Reshaping a minibinder for NADH-quinone oxidoreductase subunit C

The target is subunit C of NADH-quinone oxidoreductase from a Candidatus Acetothermia bacterium, possibly a single domain of it. The site combines helices, strands and loops, with exposed hydrophobic side chains bordered by charged ones.

Target sequence: MPLESAWELLARFSPRREGNSIWATVPTDEAPSLLEALYLQGWSYLSAISAVDWPQRGALELVYHLWSLEDKGFVHLKVELDRTAPEFPSLAQLFGGSAQVNEREIYELFGVDFPGNPALGPLFLEGWEGPPPFRKDFDWRAYVRDAYYSEAREEDRAYFQD

Starting binder: GPPFIRHKGIKYVLIDVREYDEDDDDVREFIFINPKLSKKRREALVLTARQNKDGFFSITIKLEPKLKRR

Predicted complex (target, then binder):
């Protein structure tokens, strides 16, 4: 059973179980192999990749939300990256286009590099030159105003005057 | 020039970023306007990024009929 096999696979990482879902944090260097093993056990649907910024501990946390149709449950695999130059191998070869697009979102918004993603690059914003815009502990309103509108052309500045 | 997004062939320029909590979610809104429209016709393209406590992250893009004030 995928749930029992995943529990055994992750046992050494002190996993937490809630119903048909398992939560585990694993070392970055082991995570790609663990994700492939979970895929082969039947956790073949990647529902989402999420990223959480933890400035207080210098980390960016990736969370892989894997779904099993057979067990109707999740494995949530967490990986902590160094916040300074975060990177993690692309899973697009394993999980396909949904991983590829989700990795682009995380690249653009949190600044995580995904070596092996063939289309890595911004998905939404054109012309953004600041830090990744979903990083915490930064005044993004002031940054946008100061970086792009402090010496803007007269026509652009008029949109901020009411 | 300011950062922008193209939506249905129209260039919307970024004018504001708003951050708040809503129902225990972290919410960040990127507010864009069509710079060719007058103040009376001002509409906002709002890119909303929402993240719950479990780390699930979603992005929606919605055209608002009026630019909301802070």
């Amino acid at each position: 059973m995928p749930l029992e096999s995943a529990w055994e696979l992750l046992a050494r990482f002190s996993p937490r179980r809630e119903g048909n879902s398992i939560w585990a944090t694993v070392p970055t260097d082991e995570a790609p192999s663990l994700l492939e093993a979970l895929y082969l056990q039947g956790w073949s649907y990647l529902s989402a990749i999420s990223a959480v910024d933890w400035p207080q501990r210098g980390a960016l946390e990736l969370v892989y939300h894997l779904w099993s149709l057979e067990d109707k449950g999740f494995v949530h695999l967490k990986v902590e990256l160094d916040r300074t130059a975060p990177e993690f191998p692309s899973l697009a070869q394993l999980f396909g286009g949904s991983a590829q697009v989700n990795e682009r979102e995380i690249y653009e918004l949190f600044g995580v590099d995904f070596p092996g993603n063939p289309a890595l690059g911004p998905l939404f914003l054109e012309g953004w030159e600041g830090p990744p815009p979903f990083r915490k502990d930064f005044d993004w309103r002031a940054y946008v105003r100061d970086a792009y509108y402090s010496e803007a052309r007269e026509e652009d500045r008029a949109y901020f005057q009411d | 020039g300011p950062p922008f997004i193209r939506h249905k062939g129209i260039k919307y320029v970024l004018i504001d970023v708003r951050e708040y909590d809503e129902d225990d979610d972290d919410v960040r809104e990127f507010i864009f306007i069509n710079p060719k429209l007058s103040k009376k016709r001002r509409e906002a393209l709002v890119l909303t990024a929402r993240q719950n406590k479990d780390g699930f992250f979603s992005i929606t893009i919605k055209l608002e009929p009026k630019l909301k004030r802070r």

All structures and binding effects here are computed rather than measured, and may be mistaken. The binder has 70 residues and meets the target mainly through five strands. Each design mutates the working design, the best so far, and is compared with it.

We begin with A49L, in the binder's fourth strand, where alanine touches target F134. Predicted affinity increases, and this becomes the working design. Leucine keeps that contact and reaches target L109, probably filling hydrophobic space that a methyl group leaves empty.

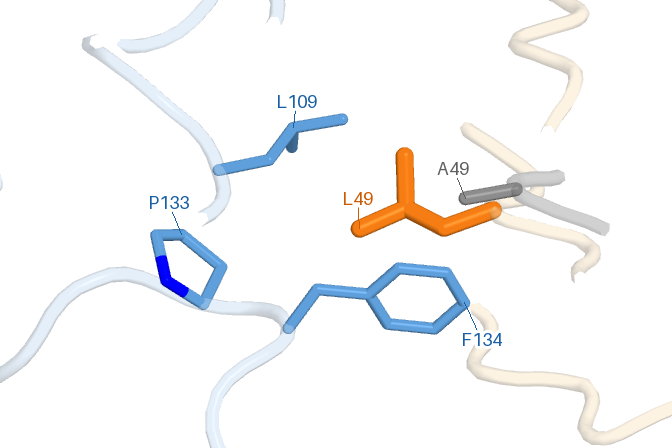
A49L near target L109, P133 and F134, with the old side chain gray, the new one orange and target residues blue. Dashes in these pictures mark polar contacts in a single prediction; a bond that most other predictions lack is treated as absent in the text.

Next come F4I and E19K. In the first strand, binder F4 lies against target E126 and shares a backbone hydrogen bond with it; in the second, binder E19 hydrogen-bonds to target W140. Predicted affinity is essentially unchanged, and neither is kept. Isoleucine preserves the E126 contacts and lysine leaves W140, a loss perhaps offset by a new salt bridge from binder R6 to target E126.

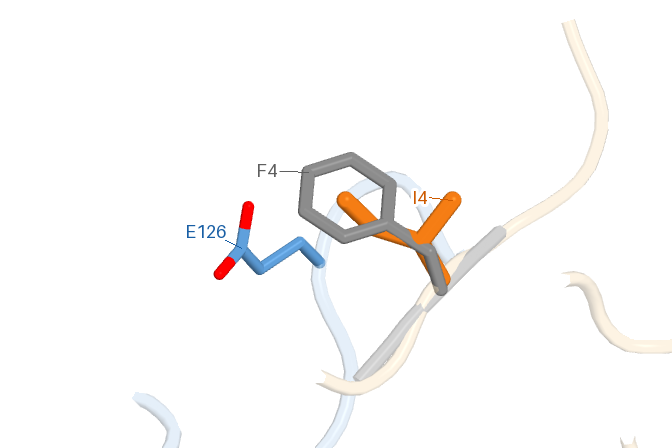
F4I beside target E126.

F57P replaces a fifth-strand ring resting on the target helix at E105, I106, L109 and F110. This is expected to be a weaker binder and is dropped. Proline touches only target S50. It cannot cover the helix and lacks the backbone NH a strand normally uses, so both packing and strand geometry may suffer.

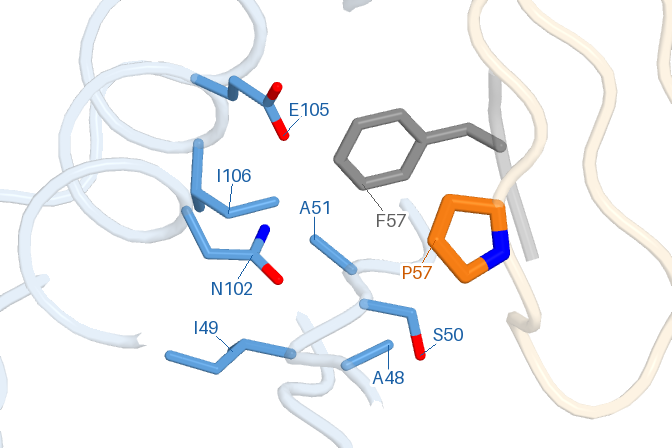
F57P with target S50, A51, E105 and I106.

F4L comes with I59V, whose fifth-strand isoleucine touches target E105, L109 and F124; F4 still pairs with target E126. Predicted affinity increases, and both are carried forward. Leucine has no persistent contact in this model and valine keeps only F124, while binder L49 gains target P133 and binder R6 settles against target E126. Smaller side chains may let their neighbors seat better, though neither mutation can be credited alone.

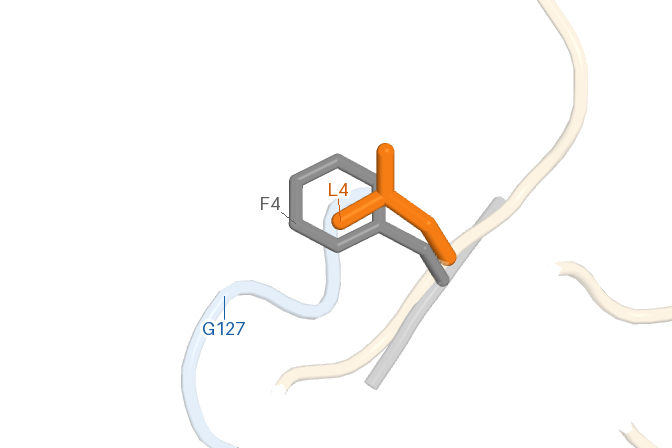
F4L near target G127, with the old binder superimposed on the new pose.

P2I and P65K replace two loop prolines, the first grazing target Y148 and the second making no regular contact. Predicted affinity decreases, so the working design stands. Neither new residue engages the target, and binder D16 loses its salt bridge to target R141. A looser backbone is one possible cause.

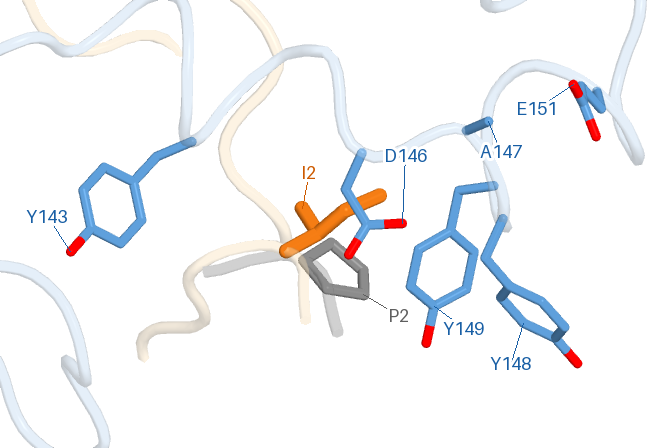
P2I near target A147, Y148 and E151.

F57W enlarges the ring on the target helix, while L67F changes a tail leucine with no lasting contact. The pair is expected to bind more weakly and is set aside. Tryptophan retains the helix contacts and adds target S50, A51 and F134, and binder F67 finds target Y159. The extra contacts do not explain the decline, although the indole may fit awkwardly.

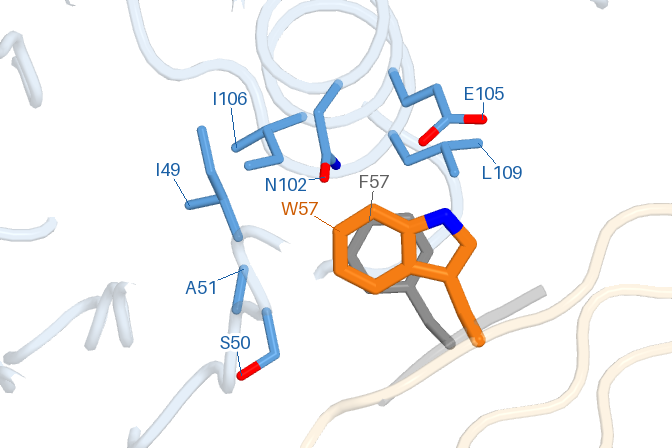
F57W among target S50, A51, E105, I106 and L109.

P35Q changes a loop proline now clear of the target, and G55V a fifth-strand glycine that brushes target S50, A51 and V52. Predicted affinity falls sharply, and both are discarded. The complex cannot be modelled with confidence, so any explanation is tentative: valine may crowd the target strand, or the fold may need the glycine or proline.

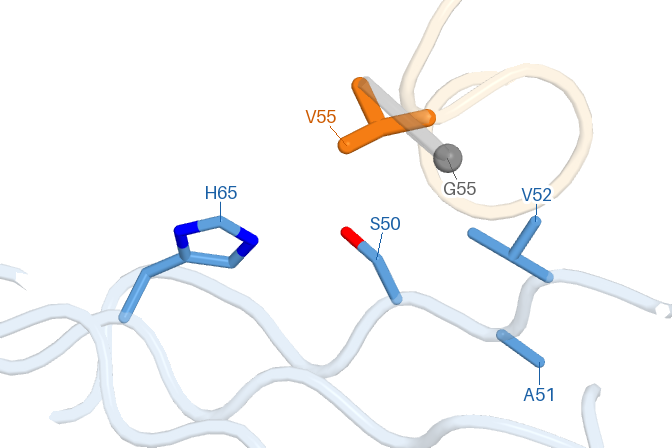
G55V beside target S50, A51, V52 and H65.

D26E and F32A both lie in the third strand, and neither old residue holds a contact at this stage. The result is expected to be a stronger binder and becomes the working design. Glutamate forms a salt bridge with target K136, plausibly helped by its extra methylene, and binder D16 pairs with target R145. Alanine stays clear of the target, and its contribution is unknown.

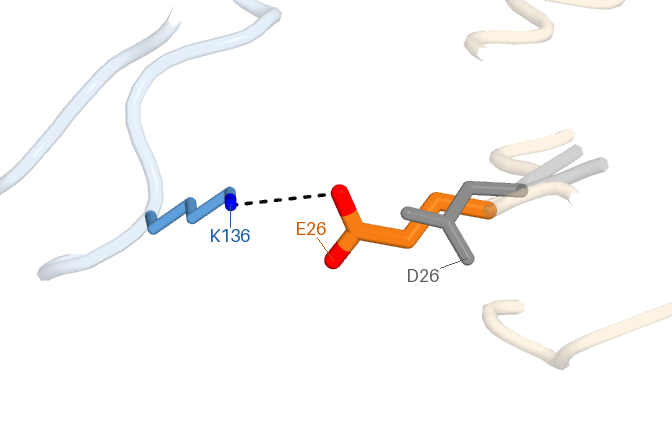
D26E beside target K136.

P3I replaces a loop proline on target W128, and F56D a fifth-strand ring on target A48 and H65. Predicted affinity holds about level, and the working design stays. Isoleucine adds target L125, Y143 and A147, aspartate trades packing for a hydrogen bond to target S50, and binder L14 loses target W128. Gains and losses may cancel.

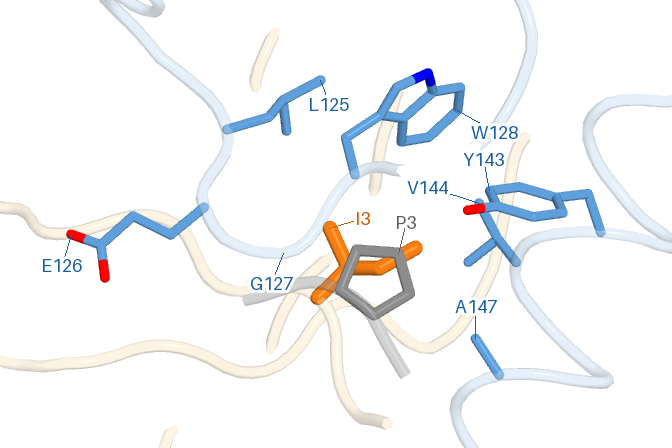
P3I among target L125, W128, Y143 and A147.

L49S and Q51H alter the fourth strand, where leucine touches target L109, P133 and F134, and glutamine touches F134 and hydrogen-bonds to the backbone of target A51. Predicted affinity decreases greatly, and neither is kept. The binder shifts, with histidine preserving the hydrogen bond but serine retaining only F134. A small polar residue probably leaves this greasy spot underfilled.

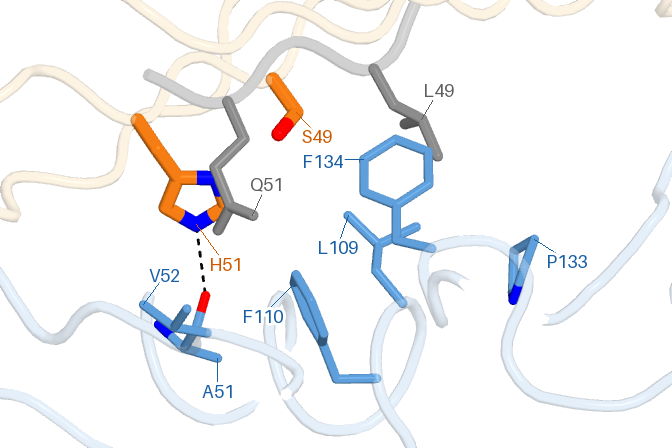
L49S and Q51H with target A51, L109, F110, P133 and F134.

P2E replaces a proline now on target A147, and F30N a third-strand ring on target W128 and P133. This is expected to be a much weaker binder and is dropped. Glutamate just skims target G127, asparagine loses touch, and binder R28 gives up its bond to the backbone of target R135. Polar replacements likely forfeit useful hydrophobic burial.

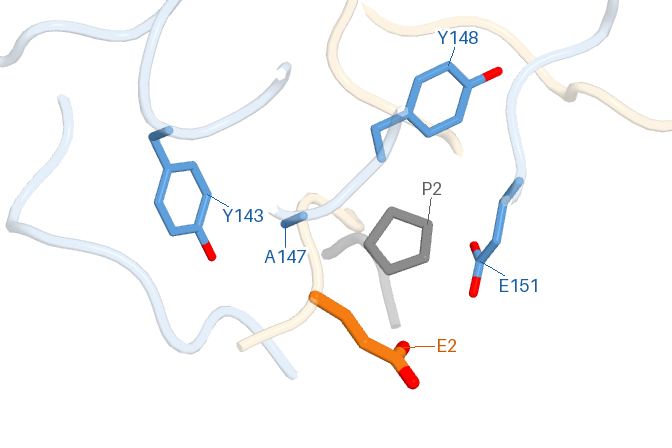
P2E near target A147, Y148 and E151.

V17L changes a second-strand valine against target W140, R141 and V144, while L49M changes the leucine on target L109, P133 and F134. Predicted affinity drops steeply, so the working design remains. Binder L17 keeps W140 and makes a backbone bond to R141 but loses V144, and methionine loses P133. Both are still hydrophobic, which suggests that shape matters at one or both positions.

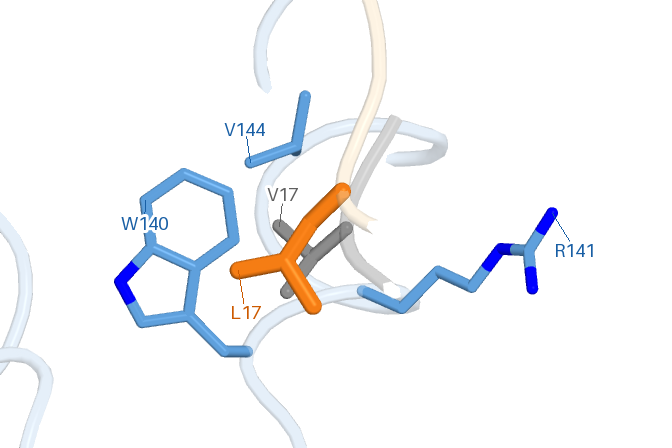
V17L against target W140, R141 and V144.

R28Y and R69L remove two arginines. In the third strand, R28 hydrogen-bonds to the backbone of target P133 and R135 and lies against F134 and W140; in the tail, R69 pairs with target D162. Predicted affinity decreases, and both are set aside. Tyrosine keeps the packing without the hydrogen bonds, leucine disengages, and binder E26 loses target K136. A ring probably cannot replace a guanidinium group's grip on backbone carbonyls, though the tail may also contribute.

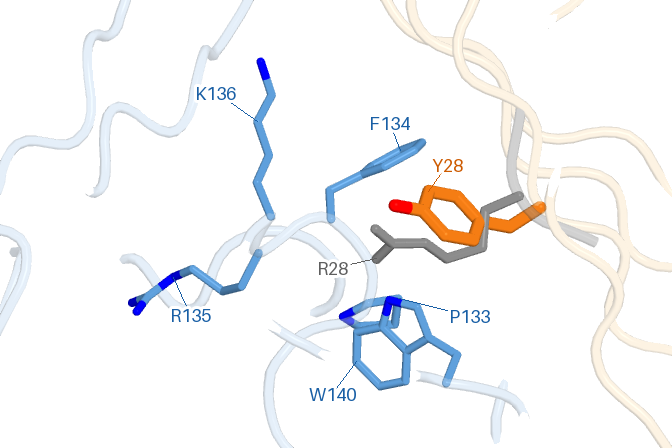
R28Y with target P133, F134, R135, K136 and W140.

K39P changes a loop lysine that grazes target A158, and P65K again replaces the uninvolved loop proline. A stronger binder is expected, and both join the working design. Neither new residue contacts the target, but binder F30 now reaches target V144. The contacts explain little; proline may stiffen its loop favorably. Since P65K is tolerated here, P2I looks the likelier cause of the earlier decline.

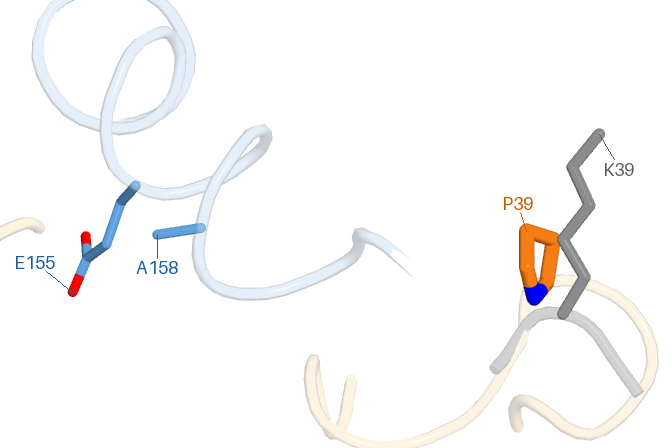
K39P near target E155 and A158.

S58D, in the fifth strand, and L67V, in the tail, change residues with no persistent target contact. Predicted affinity decreases markedly, and both are discarded. The replacements make no contact either, yet binder E26 and R28 come away from target F134. The cause appears indirect, perhaps aspartate's poor suitability for a strand.

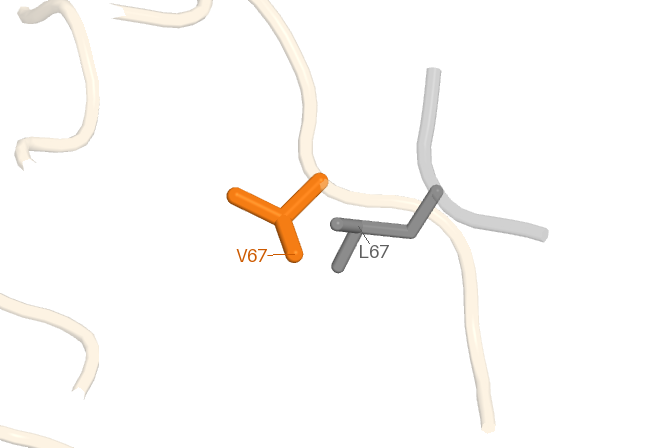
L67V, with no target residue close enough to be drawn.

L14A shortens a second-strand leucine nestled against target L125, W128 and V144, and is paired with the same tail mutation, L67V. This design is expected to bind far more weakly and is not kept. Alanine only brushes V144, while binder V67 gains a backbone bond with target Q161. A hydrophobic cavity is the natural explanation, but L67V appears in both large declines and cannot be cleared.

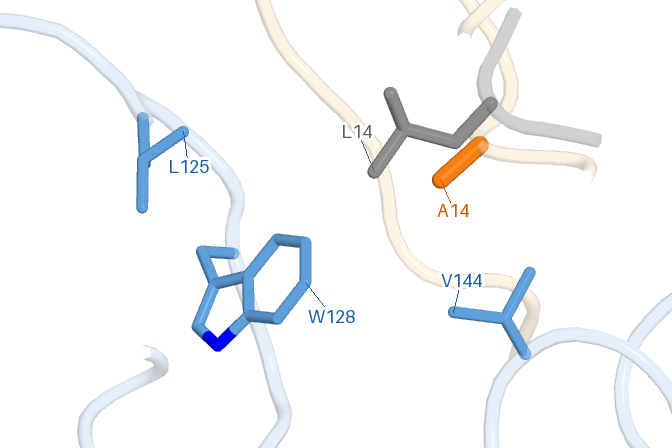
L14A with target L125, W128 and V144.

I5M changes a first-strand isoleucine on target L125, and F30W the ring on target W128, P133 and V144. Predicted affinity falls substantially, and the working design stands. Methionine keeps L125, while tryptophan touches L109, L125, P133 and W140 but leaves W128 and V144. Binder L47 and L49 also lose contacts, so the larger ring may be displacing its neighbors.

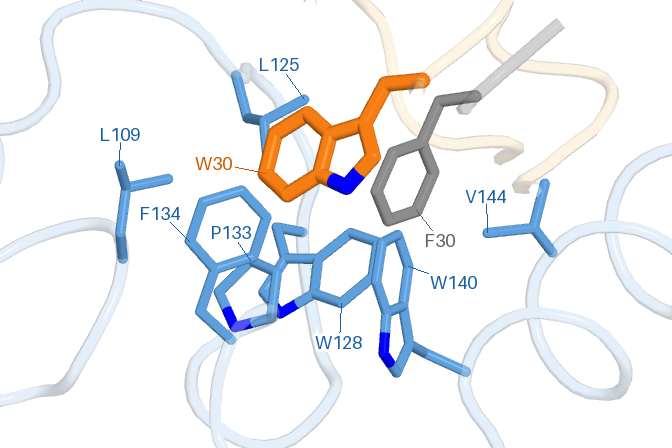
F30W among target L109, L125, W128, P133, W140 and V144.

The best design overall carries F4L, D26E, F32A, K39P, A49L, I59V and P65K. It has a confidently modelled interface and is expected to be a much stronger binder than the start.

Final binder: GPPLIRHKGIKYVLIDVREYDEDDDEVREFIAINPKLSPKRREALVLTLRQNKDGFFSVTIKLEKKLKRR

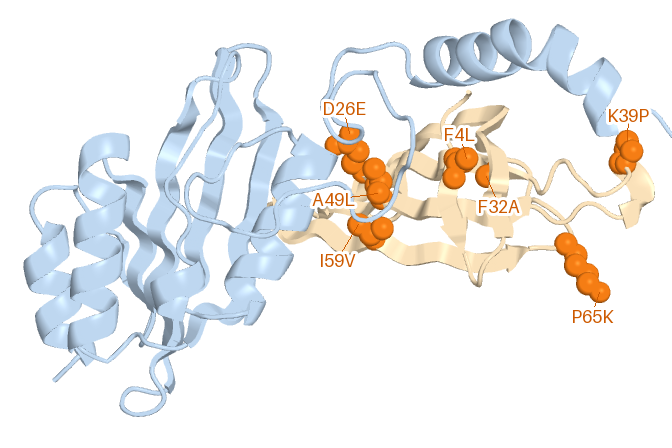
The final complex, with the target pale blue, the binder pale orange and side chains that differ from the start as orange spheres.

For this target, the predictions favor a closely fitted hydrophobic center. The clearest evidence is for binder L49 against target L109, P133 and F134, and binder F57 on the helix from target E105 to F110. Paired mutations also point to binder L14 and F30 against target W128 and V144, and binder V17 against target W140 and V144. Around that center, the models favor binder R28 gripping the backbone of target P133 and R135, acids at binder 16 and 26 facing target R141 and K136, and backbone pairing from binder 4 to target E126, with binder R6 alongside.

The predictions argue against proline at binder 57 and, less certainly because the mutations came in pairs, against small or polar residues at 14, 30 and 49, tryptophan at 30 or 57, valine at 55 or 67, aspartate at 58, and replacing P2. A side chain that touches more of the target is not necessarily predicted to bind better.